A protein surface that mixes long, charged side chains with small nonpolar ones poses an awkward chemical problem: a binder must displace water from it without leaving polar groups buried and unpaired. The target here, an addiction module toxin of the HicA family, presented such a surface across its strands, loops and helical segments.

The target sequence was: MPKLKRISGEEAIKRLEKLGFKQIRRRGSHVVLKKQTSEGEIGCVVPLHKELAIGALRGILKQAKLTVEEFSKV

The starting binder was a nanobody (VHH): QVQLQESGGGLVQAGSSLRLACAATGSIANILQIGWYRQAPGKQRGMVAIILLLDVKLYADSVKGRFTISRDNAKNTVYLQMNSLKPEDTATYYCHADDANGDSDDEDDYDYWGQGTQVTVSS

Co-folded model of the target and the binder:
């Protein structure tokens, strides 16, 4: 299985945008992203940290309904 | 260790309202998301409404505009206000919490589900 790398919040946002998410709003040091699907909205909240902890990144992917494999391809 | 207890289900006529409550016990300091799923007989369980961090709310298209999710942090409780109920809303409604505490490879150990509450909407 591919491993998640420690990346910045900004890099995570760029990858999520490539996967169809749009930035909806920013609140302080966090960005909300959403994606419309046939079943409804999915979304996640990304901290704008210089380097995301692996656990934080994995939580973001779980919210976004993404596997590590899908996220790593972009 | 989180325990979830649903309440507020019942049998109502189409067009009626119901309010579901999900009371959580145990440690929820790191809850990533909490909300409601539903399952009708013979169908897969599907998302209805969830709350993410920073009070970000997501809804299924079929309930958007009719259902409202909210959280009372002081009572450790999540509510689903269901207005303009339709027979197709008939299902068992489950409370779900997702506690993503730091383990990148063990995602299933952090899902918590309630026992479900039945909502039946007659025409």
């Amino acid at each position: 299985m591919p491993k998640l790398k420690r990346i910045s919040g900004e890099e995570a946002i760029k990858r999520l945008e490539k996967l169809g998410f749009k930035q909806i709003r920013r609140r302080g040091s966090h960005v909300v992203l959403k994606k419309q699907t046939s079943e409804g909205e999915i979304g996640c909240v990304v901290p704008l940290h210089k380097e995301l902890a692996i656990g934080a990144l994995r939580g973001i992917l779980k919210q976004a309904k993404l596997t590590v494999e899908e996220f790593s391809k972009v | 260790q989180v325990q979830l207890q649903e309440s507020g289900g019942g049998l109502v006529q189409a067009g009626s309202s119901l309010r579901l409550a999900c009371a959580a016990t145990g440690s929820i300091a790191n809850i990533l998301q909490i909300g409601w799923y539903r399952q009708a007989p013979g169908k897969q369980r599907g998302m209805v409404a969830i709350i993410l961090l920073l009070d970000v709310k997501l809804y299924a298209d079929s309930v958007k505009g009719r259902f409202t999710i909210s959280r009372d942090n002081a009572k450790n409780t999540v509510y689903l206000q269901m207005n303009s109920l339709k027979p197709e809303d008939t299902a068992t409604y489950y409370c779900h919490a997702d506690d993503a505490n730091g383990d990148s490879d063990d995602e299933d150990d952090y899902d918590y589900w309630g026992q479900g509450t039945q909502v039946t909407v007659s025409s």

All structures and binding outcomes described here were computed, and none was measured in an assay. Residues are numbered sequentially along each chain, without an antibody numbering scheme. A script chose the binder's mutations, and each variant was built on and compared with the incumbent, the best design up to that point.

With Gly102 to Phe in place in CDR3, the third of its binding loops, the binder was predicted to bind about as well as before. Glycine had only grazed the target's Gly55, whereas the ring lay against target Pro47, Ala56 and Ile60. Other contacts appeared too, including a salt bridge from binder Asp105 to target Arg6, but they brought no net benefit, and the starting design remained the incumbent.

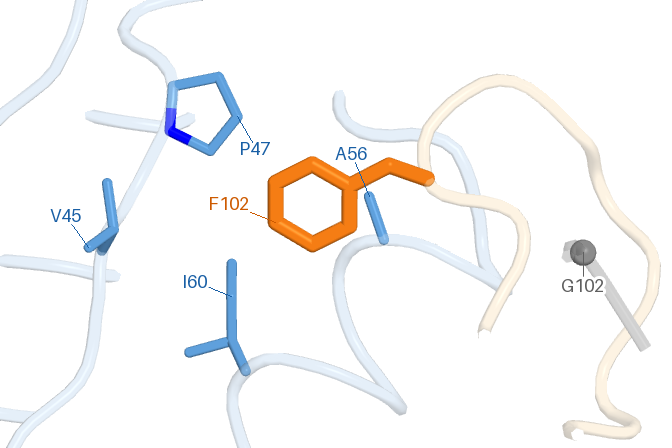
Gly102 to Phe is shown with the old binder laid onto the new pose, the old residue in gray, the new in orange, and target Val45, Pro47, Ala56 and Ile60 in blue. The close-ups each come from a single predicted structure, whose polar contacts are dashed; the text counts only contacts that most of the models share.

With Gln33 to Glu and Gly102 to Phe together, predicted binding rose, and both were carried forward. The ring rested on target Val45, Pro47 and Ala56, while the binder's CDR2 gained contacts with target Arg25, Arg27 and Glu41. Since the ring alone had been neutral, Glu33 probably mattered, by itself or in combination. Its contacts did not show how, as this CDR1 position only brushed target Gln63 before and after.

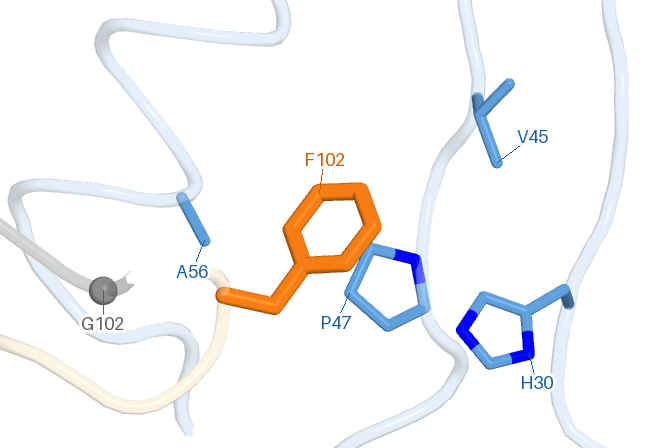
Gly102 to Phe is shown by target His30, Val45, Pro47 and Ala56, with the old binder laid onto the new pose.

Introduced into the incumbent, Asp103 to Asn and Asp105 to Glu produced a loss in computed binding. In CDR3, Asp103 had made only glancing contacts, but Asp105 had formed a salt bridge with target Arg6 and a hydrogen bond to the backbone of target Ile54. Neither replacement could be placed reliably, and the loss could not be assigned to either alone.

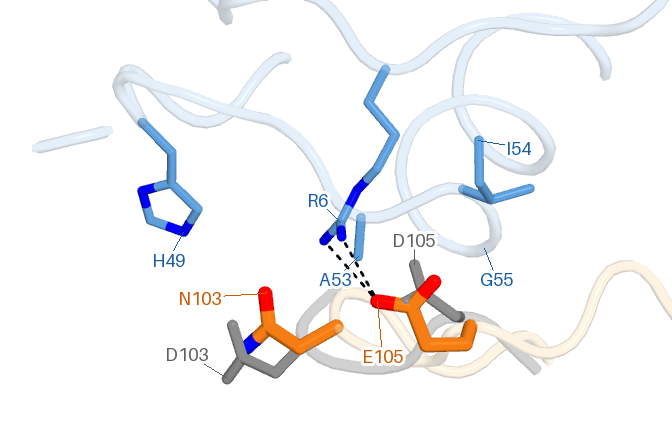
Asp103 to Asn and Asp105 to Glu are shown with target Arg6, His49, Ala53, Ile54 and Gly55.

With Leu54 to Ala in CDR2, the binder was expected to bind less well. Leucine had nestled against target Arg27, His30 and Val32, with a backbone hydrogen bond to target Arg25. Alanine's position was uncertain, but a lone methyl group probably could not fill the same space.

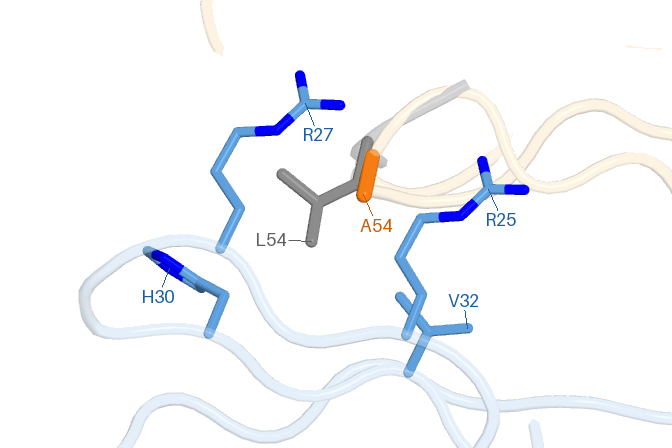
Leu54 to Ala is laid onto the earlier pose beside target Arg25, Arg27, His30 and Val32.

With Asp106 to Ser in place, modelled binding stayed level, and the incumbent was kept. Both residues merely skimmed target Gly55, suggesting that this CDR3 charge contributed little.

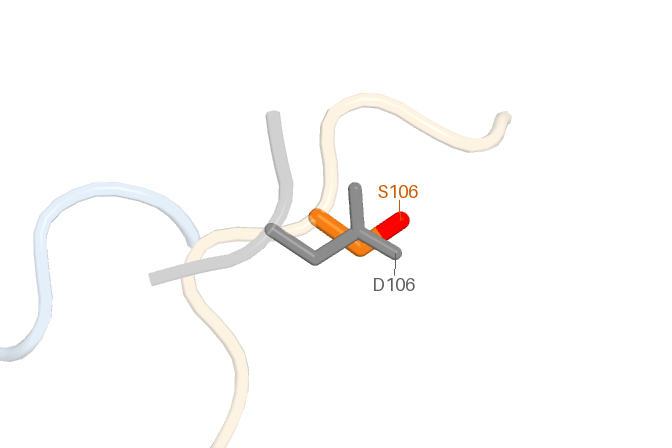
Asp106 to Ser is shown, with no target residue near enough to draw.

Made in the incumbent, Asp105 to Met brought a loss in predicted binding. Methionine, whose placement was unresolved, had no charge with which to replace the salt bridge to target Arg6. Together with the earlier glutamate variant, this suggested that both the charge and the short reach of aspartate suited the position.

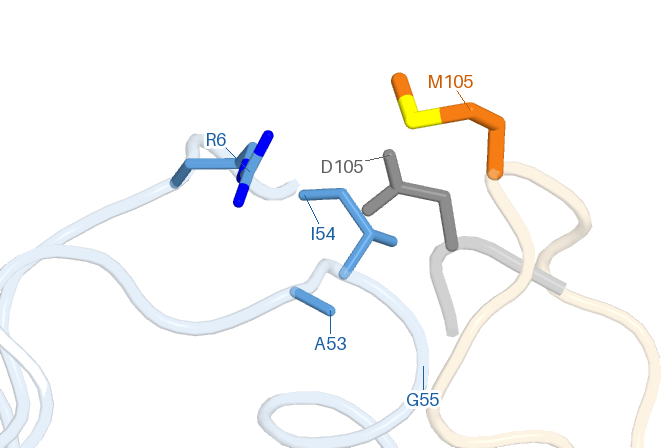
Asp105 to Met is shown with target Arg6, Ala53, Ile54 and Gly55.

With Val56 to Arg in CDR2, the binder was predicted to bind far worse. Valine had sat against target Arg25 and Val32. No dependable pose emerged for the arginine, but a long cation would plausibly crowd that spot and be repelled by the target's own arginine.

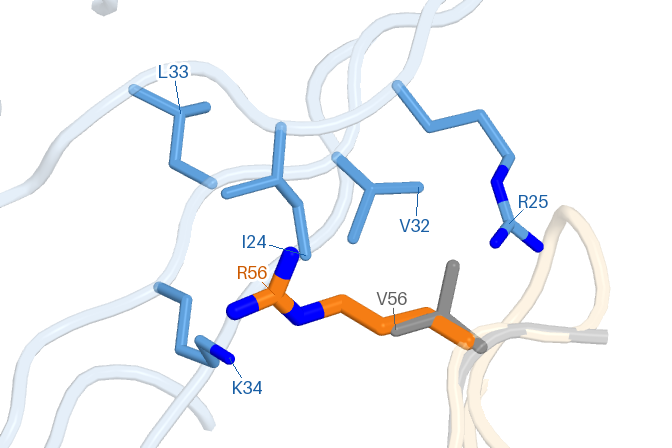
Val56 to Arg is laid onto the earlier pose near target Ile24, Arg25, Val32 and Lys34.

With Leu52 to Phe and Phe102 to Trp in place, computed binding fell. Leu52 in CDR2 had touched target Gly43 and Val45, and binder Phe102 had covered target Val45, Pro47 and Ala56. Enlarging two side chains around the same valine may have overfilled the space, although neither could be located with confidence and neither mutation was tested alone.

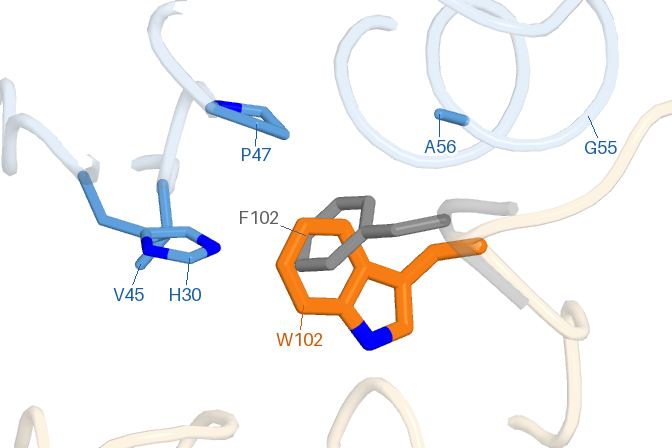
Phe102 to Trp is shown with target His30, Val45, Pro47, Gly55 and Ala56.

Introduced into the incumbent, Ala100 to Phe produced a large gain in predicted binding and was carried forward. This CDR3 alanine had scarcely reached target Gly59, whereas the ring spread over target Ala56, Gly59, Ile60 and Gln63. Glycine and alanine leave room on a helix surface, and the ring probably helped by covering that nonpolar area. The binder's Leu52 and Leu54 also gained packing, while its Leu32 drew back from target Gln63.

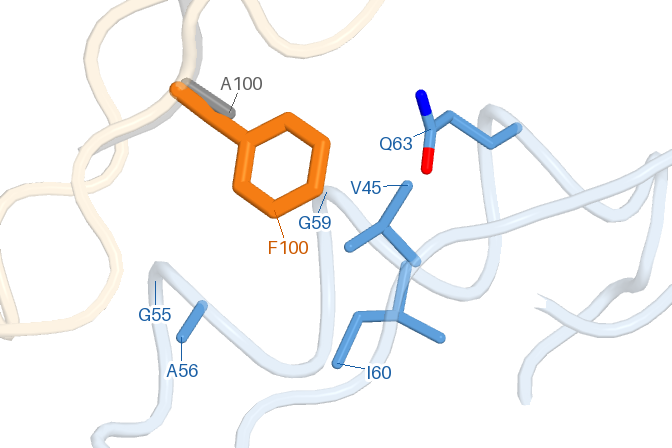
Ala100 to Phe is shown with target Ala56, Gly59, Ile60 and Gln63.

With Phe102 to Arg in place, the binder was expected to hold the target more weakly. The ring had lain against target His30, Val45, Pro47 and Ala56, but arginine only grazed target Ala53 and Ala56. Binder Phe100 also lost part of its packing. A charged group is costly to take out of water, which likely made it a poor match for this largely nonpolar patch.

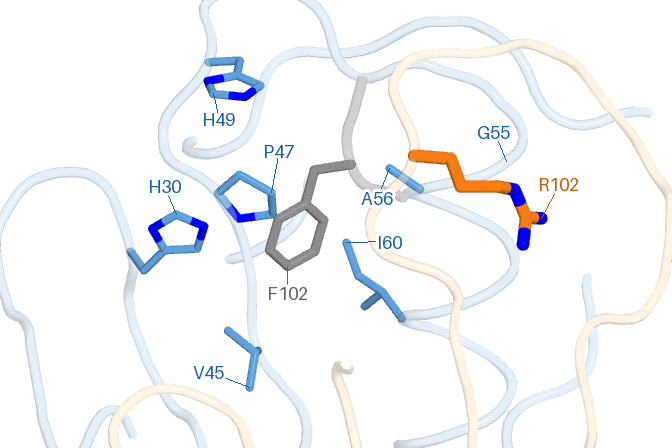
Phe102 to Arg is shown with target His30, Val45, Pro47 and Ala56.

With Leu32 to Tyr in CDR1, modelled binding fell. Leucine had been in light contact with target Val45 and Gln63; tyrosine pressed against both and hydrogen-bonded to the valine's backbone and to the glutamine. However, binder Phe100 lost its hold on target Ile60 and Gln63. The two rings may have competed for space, so that a local gain came at a neighbour's expense.

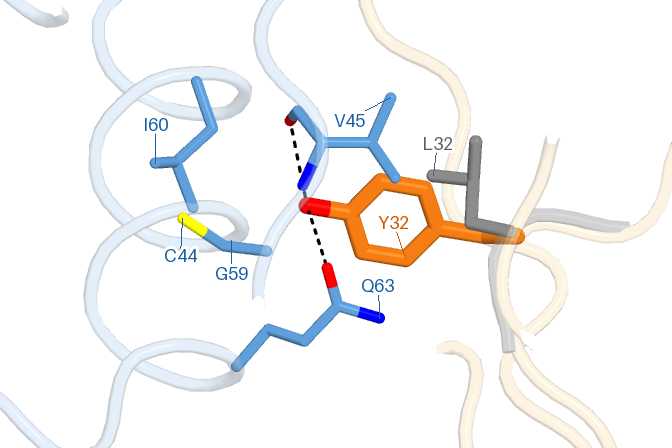
Leu32 to Tyr is shown with target Cys44, Val45, Gly59, Ile60 and Gln63.

Applied to the incumbent, Phe100 to Thr and Ser104 to Thr produced a loss in computed binding. Thr100 gave up the ring's broad contact with the helix and hardly reached target Gly55, while binder position 104 kept the same faint contacts. Removal of the ring was the likelier cause, given its earlier effect alone, though this variant did not separate the two mutations.

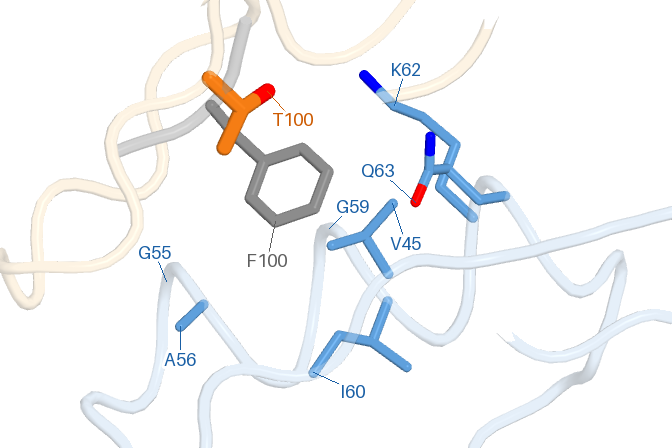
Phe100 to Thr is shown with target Gly55, Ala56, Gly59, Ile60 and Gln63.

With Leu54 to Glu and Asp55 to Tyr, the binder was predicted to bind far worse. Leucine had leaned on target Arg25, Arg26, Arg27 and Val32, while aspartate had only brushed target Arg25. An acid might seem a natural partner for arginines, but their side chains also have hydrocarbon stems that can favor nonpolar packing. That reading remained tentative, since the mutations came together and neither new residue had a reliable pose.

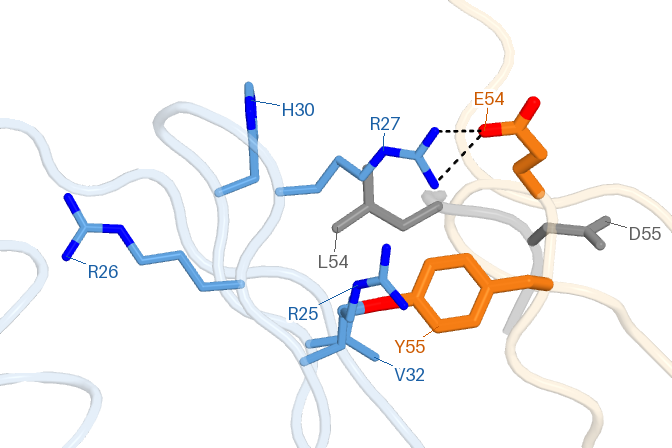
Leu54 to Glu and Asp55 to Tyr are shown with target Arg25, Arg26, Arg27, His30 and Val32.

With Glu33 to Ser in place, predicted binding rose, and this variant became the incumbent. Serine, like glutamate, made only marginal contact with target Gln63, so direct contacts did not explain the gain. The smaller residue may have let the loops settle differently: binder Leu32, Leu58 and Phe102 gained packing on target Val45, Gly43 and Ile60, respectively, although binder Phe100 lost it on target Gly59, Ile60 and Gln63.

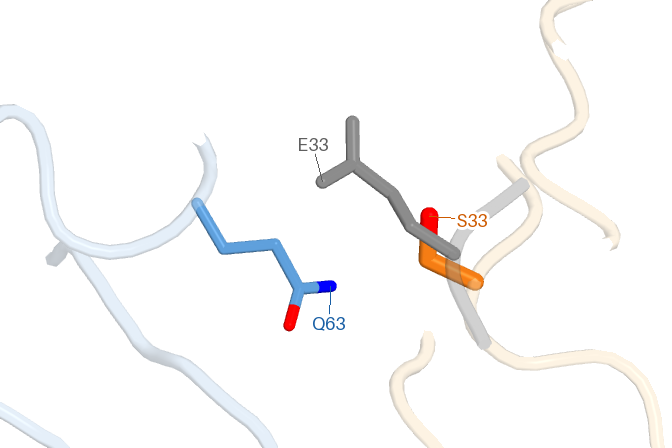
Glu33 to Ser is shown with target Gln63.

Introduced into the incumbent, Lys57 to Ala produced no net change in modelled binding and was not retained. This CDR2 lysine had made a backbone hydrogen bond to target Lys34, whereas alanine just skimmed target Lys34 and Glu41. Binder Phe100 regained helix contacts and binder Phe102 lost target Ile60. The lysine side chain thus appeared dispensable.

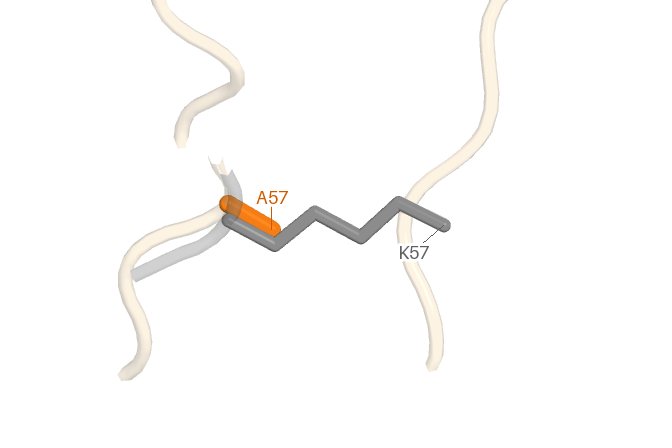
Lys57 to Ala is shown, with no target residue near enough to draw.

With Leu54 to Phe, the binder was expected to bind less well. The backbone hydrogen bond to target Arg25 survived, and the ring traded packing on target Arg26 for His30, while binder Phe102 slipped off target Ile60. Alongside the alanine and glutamate variants, this suggested that leucine's size and branched shape mattered as well as its nonpolar character.

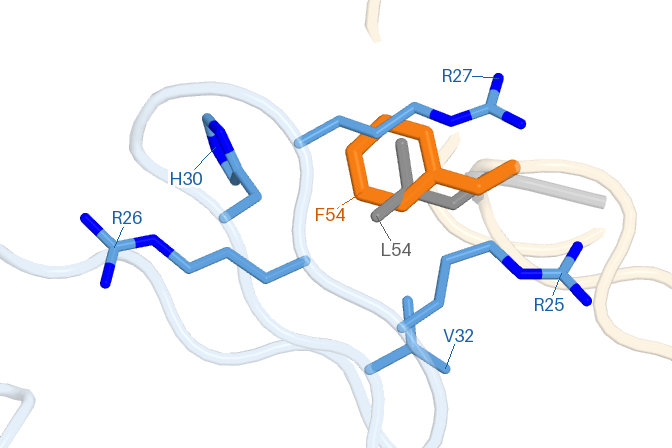
Leu54 to Phe is shown with target Arg25, Arg26, Arg27, His30 and Val32.

With Glu107 to Asp in CDR3, computed binding stayed level, and the incumbent stood. Glutamate had hardly met target Gly55, whereas aspartate formed a salt bridge with target Arg58. Surface ion pairs often only repay the cost of shedding water, which may have been the case here.

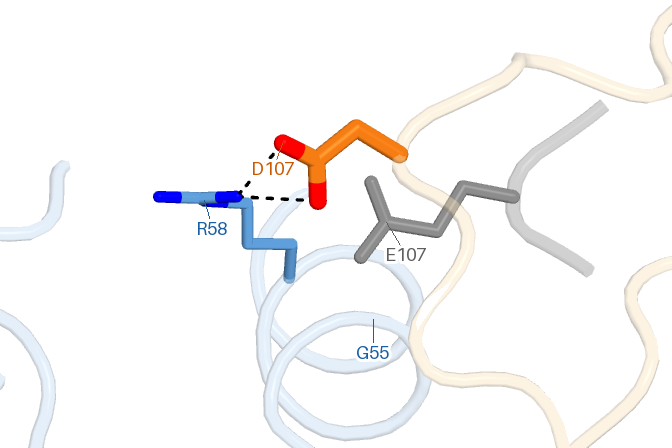
Glu107 to Asp is shown with target Gly55 and Arg58.

Made in the incumbent, Phe102 to Tyr brought a loss in predicted binding. Tyrosine hydrogen-bonded to the backbone of target Val45 and stayed against target Pro47 and Ala56, but gave up packing on target His30, Val45 and Ile60. As with arginine, accommodating a polar group seemed to cost more than it returned.

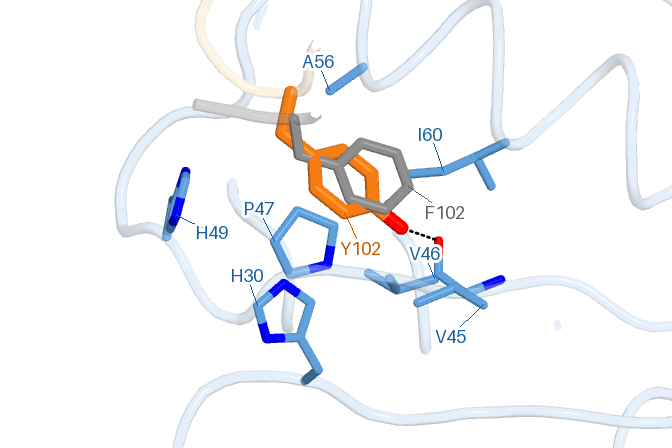
Phe102 to Tyr is shown with target His30, Val45, Pro47, Ala56 and Ile60.

The best design overall was the variant that introduced Ser33, with this sequence: QVQLQESGGGLVQAGSSLRLACAATGSIANILSIGWYRQAPGKQRGMVAIILLLDVKLYADSVKGRFTISRDNAKNTVYLQMNSLKPEDTATYYCHADDFNFDSDDEDDYDYWGQGTQVTVSS

It differed from the start by Gln33 to Ser, Ala100 to Phe and Gly102 to Phe. Its predicted binding was far better, although the modelled interface carried only moderate confidence.

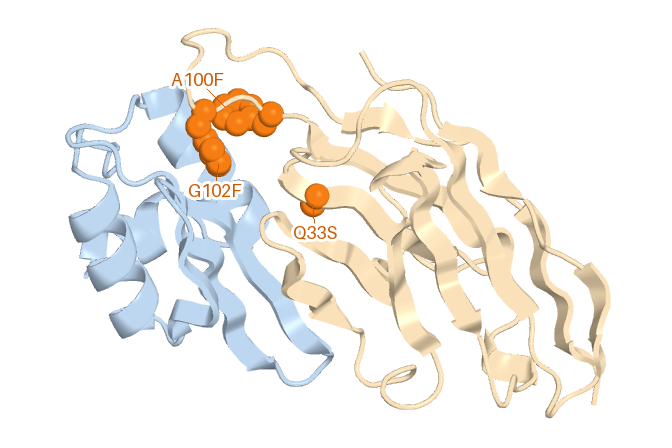
The final complex is shown with the target in pale blue, the binder in pale orange, and the side chains that differ from the start as orange spheres.

The predictions favored a binder that laid aliphatic CDR2 side chains along the target's strands: leucines at 52, 53, 54 and 58 and valine at 56, with the most direct evidence at 54 and 56. In CDR3 they favored phenylalanine at 100, against target Gly55 and Ala56, and at 102, on the patch around target Val45, Pro47 and Ile60. Phe100 gave the clearest single gain, while Phe102 was neutral when first added but outperformed its polar replacements. At binder position 33 they preferred serine, for reasons that remained unclear.

Polar contacts bordered this core. The binder's Tyr59 paired backbones with target Glu41, its framework Asp61 hydrogen-bonded to target Gln36, and its Lys64 and Asp111 formed salt bridges with target Glu41 and Lys62, respectively, though none of these was tested by mutation. The predictions also favored keeping binder Asp105 and were indifferent to the changes tried at 57, 106 and 107. They argued against arginine at binder positions 56 and 102, against shrinking or enlarging Leu54, and against tyrosine at 32 or 102, where new hydrogen bonds came with lost packing.